Engineer: What surface does this minibinder cover on its target, D-ribose pyranase from Actinomycetes?

The target is: MLLNLDPVLTGRMLLALDEMGHGDAVVIADAHFTAAKLARKHLIDLPGLTSPRVLAAIRSVVVPDTYAPSLELMECPDGLLPVQSELIAAARLDGAEHRLVERFAFYDLAAEAELVIRTGETRIYGNAIFHKGVTPVPEQGGQA

The starting binder is: GEEFTEEDYEFLEYLALQALHEGYEDAEEYLDDKYVRNLAKFLGKEPEEAREAFKRVFEEVKAR

Computed backbone of the complex, before any changes:
């Protein structure tokens, strides 16, 4: 437990997020998602947490990418599901864009991620890919 | 090809859950050639093997 950090953010998670470059992806996977088959780099299990809760925690320490849609959700033929609306809200995109991605294209994108987090989210389609932006730094000499 | 792994069955189960969530009761009505090609690619299997594996898992998940 560290002061001023969401308790969801473990040391392993913080290290992986910090090492991500501009545009690199983290996958926030529901409990049904085959995270082990797709995770090529880092896999973290958080079985007691929902996917929007984990995304909100990540968003508290990383900013969204602005050169391309920073949040990607798996397209459902029935339209946007409630869990997906929660994921969009948790991402706090603040002007950045989201997009819906065809099922197999979603898996292709997920396979390139720097980090996969398998959550305890039991609602189907509860997955997201989040792309890290450039972390703002204080202005030199002019910071008030 | 090779035997299907436990991870392959987990993947097939998730796809079956998606199909059932979309209201399909018959795997053949859900599958099309593009879907089967993509599935075969992810499993590292031939299209017919992938199709048959999905159909078996779909029936198993549906029966739960």
């Amino acid at each position: 437990m560290l002061l001023n950090l969401d308790p969801v953010l473990t040391g392993r998670m913080l290290l992986a997020l910090d090492e991500m470059g501009h545009g690199d992806a983290v996958v926030i996977a529901d409990a049904h998602f085959t995270a082990a088959k797709l995770a090529r780099k880092h896999l973290i299990d958080l079985p007691g947490l929902t996917s929007p809760r984990v995304l909100a925690a990540i968003r508290s320490v990383v900013v969204p990418d602005t050169y391309a849609p920073s949040l990607e959700l798996m397209e459902c033929p029935d339209g946007l599901l409630p869990v997906q609306s929660e994921l969009i809200a948790a991402a706090r995109l603040d002007g950045a864009e989201h997009r819906l991605v065809e099922r197999f294209a979603f898996y292709d994108l997920a396979a390139e991620a720097e980090l996969v987090i398998r959550t305890g989210e039991t609602r189907i389609y509860g997955n997201a890919i989040f792309h890290k932006g450039v972390t703002p730094v204080p202005e030199q000499g002019g910071q008030a | 090809g090779e035997e299907f792994t436990e991870e392959d069955y987990e993947f097939l189960e998730y796809l079956a859950l998606q199909a059932l969530h979309e209201g399909y009761e018959d795997a053949e009505e859900y599958l099309d050639d593009k879907y089967v090609r993509n599935l075969a690619k992810f499993l590292g299997k031939e299209p017919e093997e992938a199709r048959e594996a999905f159909k078996r898992v779909f029936e198993e998940v549906k029966a739960r």

Analyst: Two binder helices cover a patch of loops and helices. The first runs from the target's Lys37 past His32 to Ile124 and Tyr125, and the second lies against the target helix bearing Arg103, Phe104, Tyr107 and Asp108. All structures and binding effects here are computed, not measured.

Engineer: Call the best design so far the parent. What does the mutation E7N do to its binding?

Analyst: Predicted binding is unchanged. In the first helix, Glu7 only grazes the target's Thr34, Ala36 and Lys37. Asparagine settles against Lys37 with no net benefit, so the parent stays.

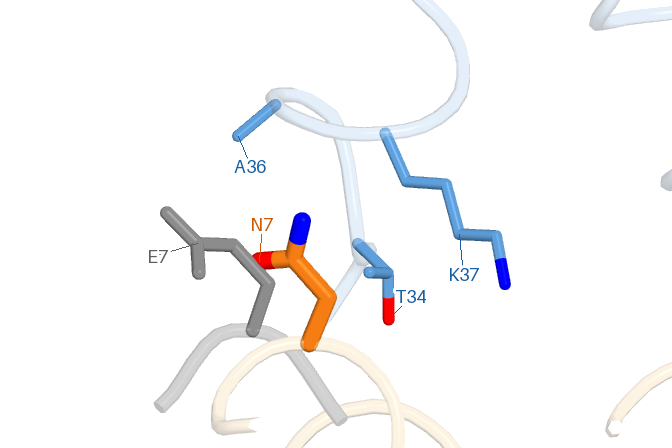
E7N beside target Thr34, Ala36 and Lys37, with the old side chain gray, the new one orange and target residues blue. Only one of the repeated predictions is pictured each time, with dashes for its possible hydrogen bonds; the text counts only contacts that most of the models share.

Engineer: Is the F42L mutant predicted to be the better binder?

Analyst: No, it is predicted comparable, so Phe42 stays. This second-helix ring contacts the target's Leu38, Phe104, Tyr107 and Asp108. Leucine keeps just the two aromatic partners, which may be the ones that matter.

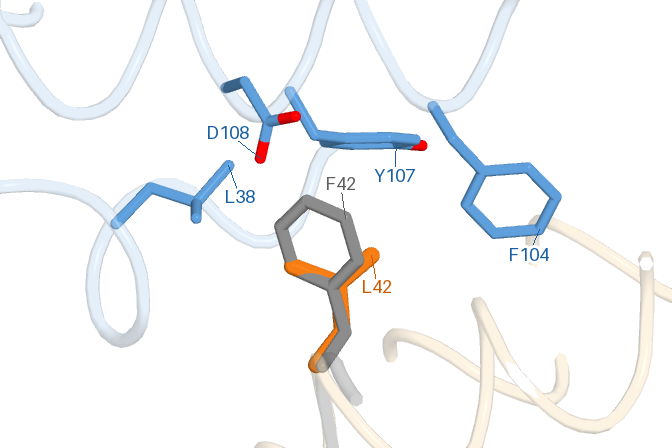
F42L with target Leu38, Phe104, Tyr107 and Asp108.

Engineer: Does F11Y improve binding?

Analyst: No, it is modelled as roughly neutral and is not kept. Either ring rests on the target's Thr34 and Tyr107. Tyrosine also reaches Lys37, but its hydroxyl seems to add little.

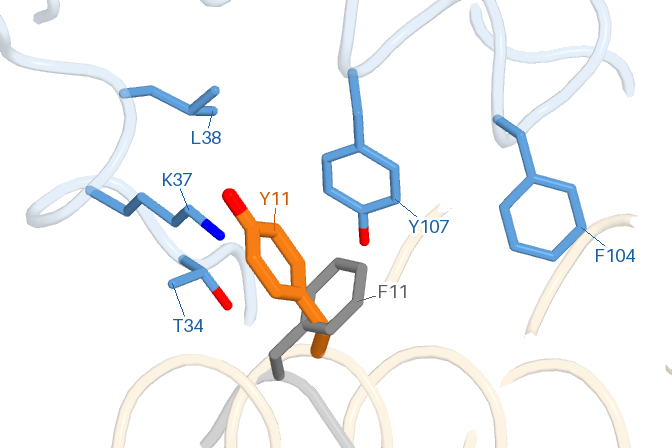
F11Y with target Thr34, Lys37 and Tyr107.

Engineer: Is Y14K tolerated without loss of affinity?

Analyst: No, predicted affinity falls. The binder's Tyr14 nestles among the target's His32, Phe33 and Ile124, hydrogen bonding to Asp30, Asn127 and the Tyr125 backbone. The mutant cannot be placed reliably, so blaming the loss of that network is an inference.

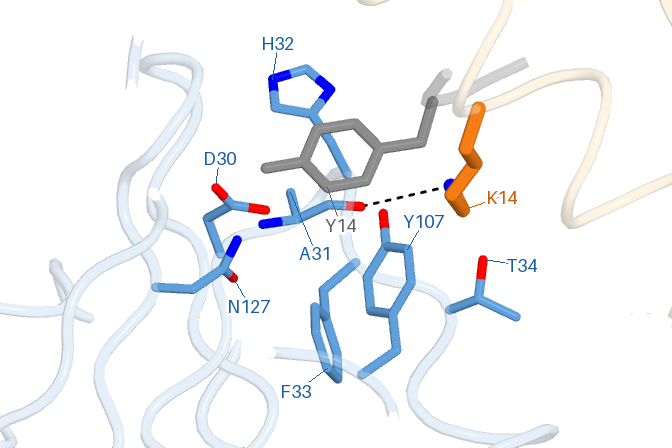
Y14K with target Asp30, His32, Phe33 and Asn127.

Engineer: What consequence does Y14L have?

Analyst: Binding is expected to weaken, so Tyr14 stays. The modelled placement is again uncertain, though leucine has neither the ring nor the hydroxyl, which suggests that hydrophobicity alone is insufficient here.

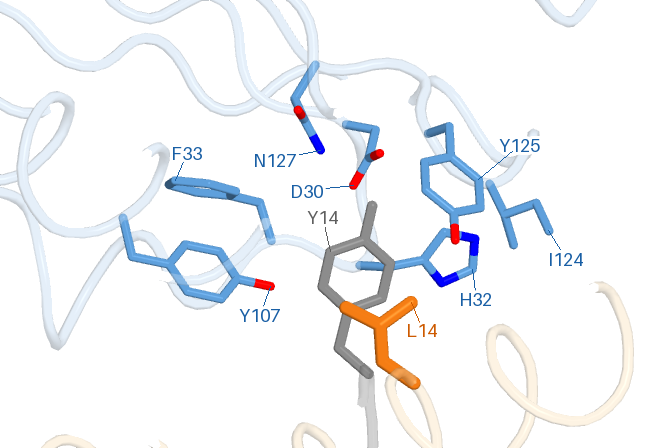
Y14L with target Asp30, His32, Ile124 and Asn127.

Engineer: Does E7G together with F11Q make a better binder?

Analyst: No, the pair is predicted comparable and is dropped. Gly7, like glutamate, hardly meets the target. Gln11 retains the ring's contacts with target Thr34 and Tyr107, and adds packing and a hydrogen bond to Lys37. Position 11 apparently need not be aromatic.

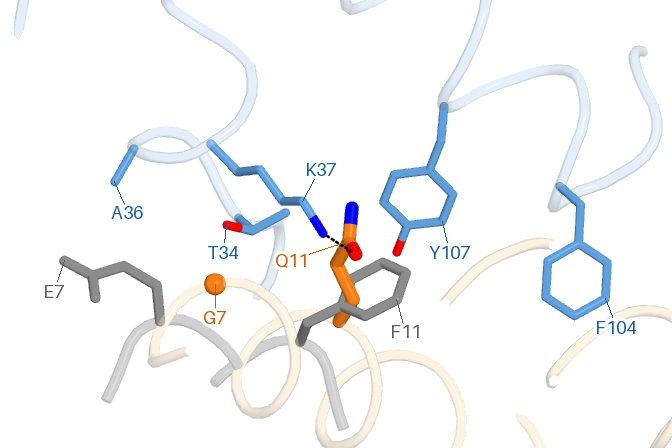
E7G and F11Q with target Thr34, Lys37 and Tyr107.

Engineer: Does K41R improve binding?

Analyst: Yes, predicted binding improves, and this mutant becomes the parent. In the second helix, Lys41 has no lasting partner, whereas arginine forms a salt bridge with the target's Asp108, probably helped by its longer reach and broad guanidinium group. The binder's Phe42 backbone also gains a hydrogen bond to target Lys37.

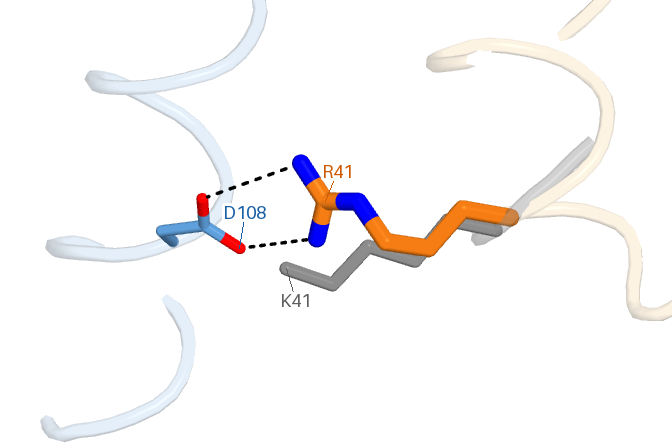
K41R with target Asp108.

Engineer: Can the binder take N38D without losing affinity?

Analyst: No, computed affinity drops, so Asn38 stays. Both side chains lie against the target's Phe104, but aspartate brings a negative charge close to Glu102 on the target. Repulsion is the likely cost.

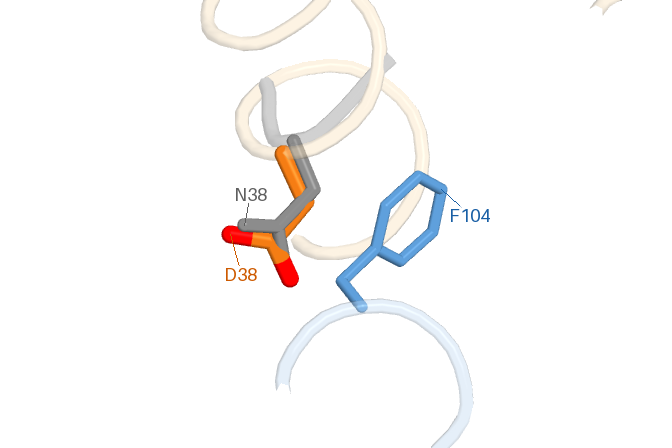
N38D with target Phe104.

Engineer: How does R41N affect binding?

Analyst: Predicted binding becomes much weaker. Short, neutral asparagine loses the salt bridge to target Asp108. The binder's Phe42 also gives up its hydrogen bond to target Lys37 and its contact with Phe104, so despite some new packing, the damage may extend beyond the bridge. Arg41 stays.

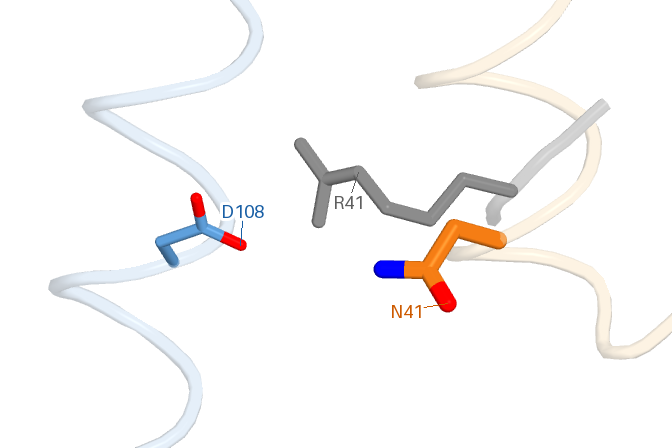
R41N with target Asp108.

Engineer: Is F42M predicted to bind better?

Analyst: Yes, it is predicted better and is carried forward. Methionine keeps the target's Phe104 and Tyr107 as partners, while the Asp108 contact and the backbone bond to Lys37 go. A flexible chain may fit those rings more comfortably, but the contacts alone don't explain the gain.

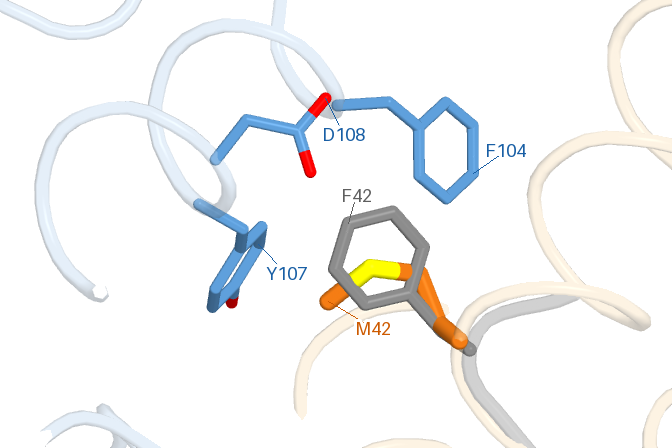
F42M with target Phe104, Tyr107 and Asp108.

Engineer: Does combining E7Q and Y14V help?

Analyst: No, it makes modelled binding far worse. Gln7 leans on the target's Lys37. Val14 still touches target His32 and Phe33, but loses Ile124 and all of tyrosine's hydrogen bonds. Earlier mutants point to position 14 as the cause, though this pair doesn't separate the effects.

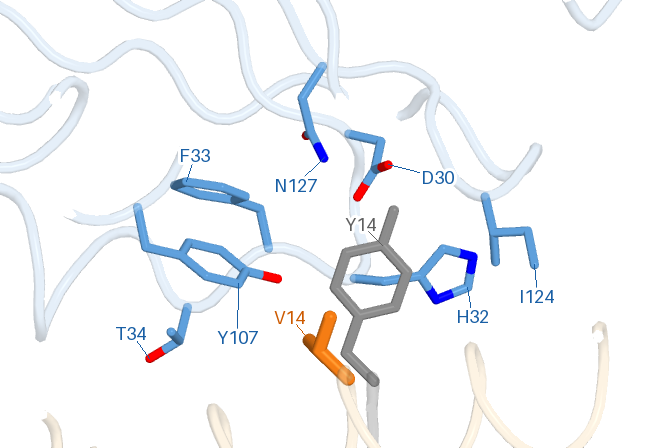
Y14V with target Asp30, His32, Phe33 and Asn127.

Engineer: Is Y14I tolerated?

Analyst: No, much of the predicted affinity is lost, and the parent stands. Isoleucine contacts the target's His32, Phe33 and Thr34 but cannot replace the hydrogen bonds to Asp30, Tyr125 and Asn127. A short, branched hydrocarbon seems a poor match for this partly polar pocket.

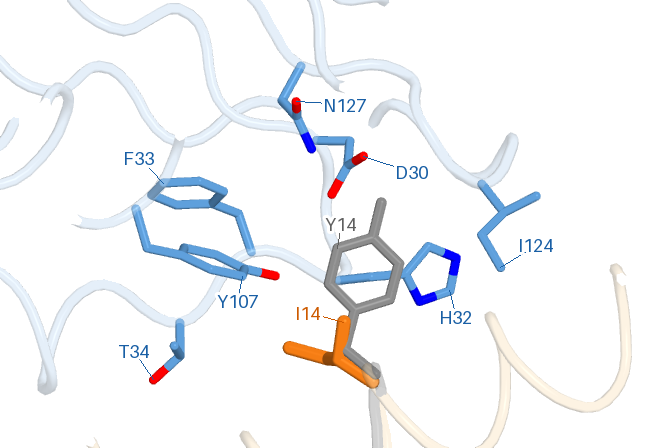
Y14I with target Asp30, His32, Phe33 and Thr34.

Engineer: What happens to binding with M42V?

Analyst: It is predicted to weaken sharply, so Met42 stays. Methionine lies against the target's Phe104 and Tyr107, while valine merely brushes Lys37 and Phe104. It is probably too short for a gap that phenylalanine, leucine and methionine all span.

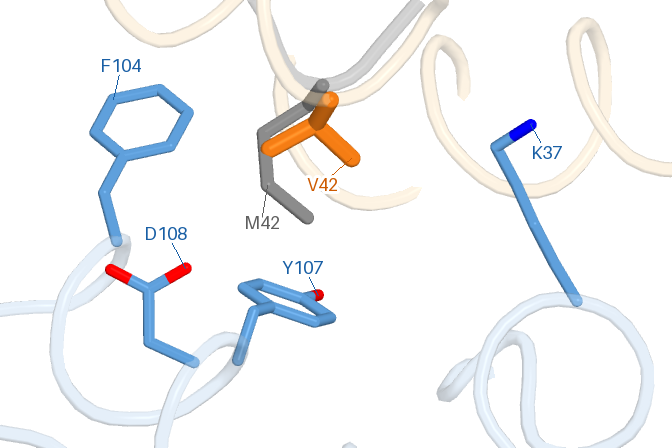
M42V with target Lys37, Phe104 and Tyr107.

Engineer: Is the mutant with L15E and H21F the better binder?

Analyst: Yes, it is predicted better, and both mutations enter the parent. Leu15 simply touches the target's Arg103, whereas glutamate forms a salt bridge with it and hydrogen bonds to Tyr107. Further along the first helix, His21 meets target Ile124, while phenylalanine also covers Leu81 and Tyr125. Charge pairing, wider hydrophobic contact or both could be responsible. The gain comes even though the binder's Tyr14 loses its bond to target Asp30.

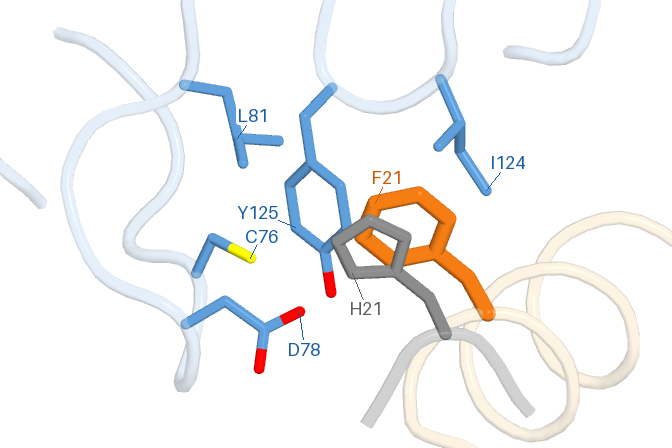
H21F with target Leu81, Ile124 and Tyr125.

Engineer: Does Q18I improve binding?

Analyst: Yes, computed binding strengthens, making this the new parent. Gln18 hydrogen bonds to the target's Arg103 and Tyr107 and touches Ile124 and Tyr125. Isoleucine keeps only packing against Arg103 and Ile124. With the binder's Glu15 already serving both hydrogen-bond partners, a nonpolar neighbour may be cheaper to bury.

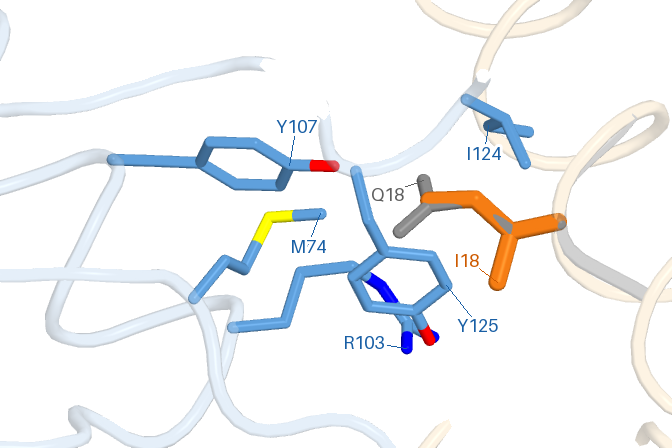
Q18I with target Arg103, Tyr107, Ile124 and Tyr125.

Engineer: Is L17R tolerated without loss of affinity?

Analyst: Yes, with predicted affinity unchanged, so the parent keeps Leu17. Both side chains rest against the target's His32, and arginine's charge finds no partner.

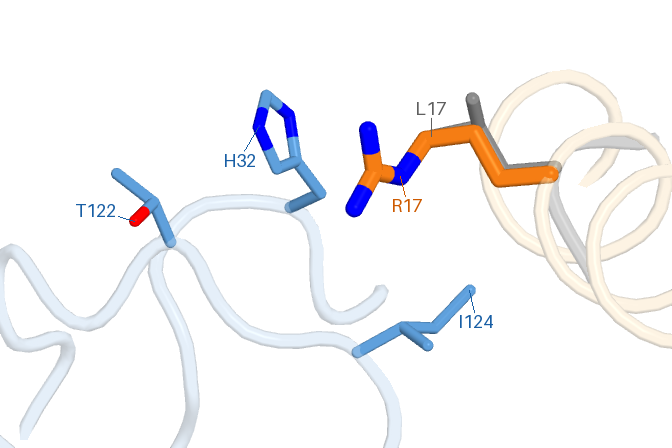
L17R with target His32, Thr122 and Ile124.

Engineer: What is the consequence of Y14N with L17I?

Analyst: Predicted binding becomes weaker, and neither is kept. Asn14 retains the target's His32 but loses Phe33, Met74, Tyr107, Ile124 and the bond to Asn127. Binder position 17 switches from target His32 to Ile124. Losing tyrosine is the likelier cause, although the two changes are not separated.

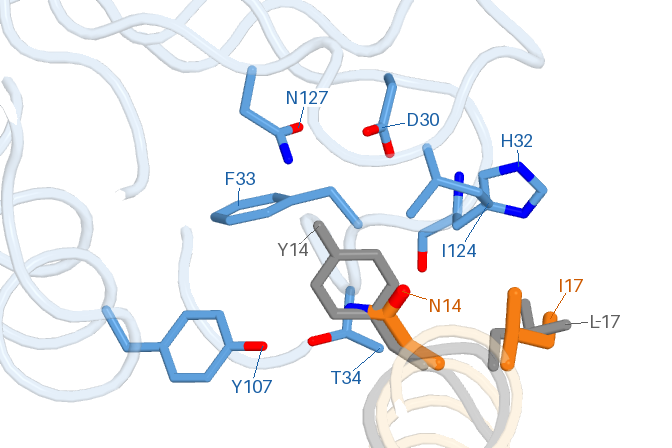
Y14N and L17I with target His32, Phe33, Ile124 and Asn127.

Engineer: Which design comes out best overall?

Analyst: The one carrying L15E, Q18I, H21F, K41R and F42M. It is predicted to bind far better than the start, with a confidently modelled interface.

Its sequence is: GEEFTEEDYEFLEYEALIALFEGYEDAEEYLDDKYVRNLARMLGKEPEEAREAFKRVFEEVKAR

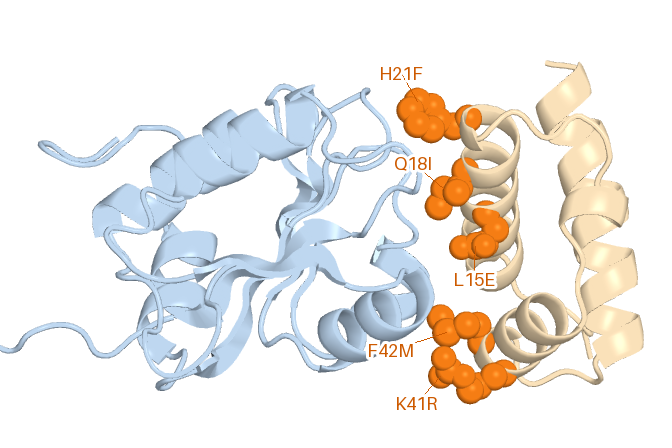
The final complex, with the target pale blue, the binder pale orange and side chains that differ from the start as orange spheres.

Engineer: So what does this target want from a binder?

Analyst: The predictions favor tyrosine at binder position 14, with its ring beside the target's His32, Phe33 and Ile124 and a hydrogen bond to Asn127. On the second helix, they favor Arg41 to pair with target Asp108, and a hydrophobic residue at 42 long enough to reach target Phe104 and Tyr107, preferably methionine.

On the first helix, Glu15 facing target Arg103 and Phe21 facing target Leu81, Ile124 and Tyr125 are favored as a pair, with nonpolar Ile18 between them. Binder positions 7, 11 and 17 appear more forgiving. The predictions argue against replacing Tyr14, placing a negative charge at 38 near target Glu102, or shortening 41 or 42 until they no longer reach their partners.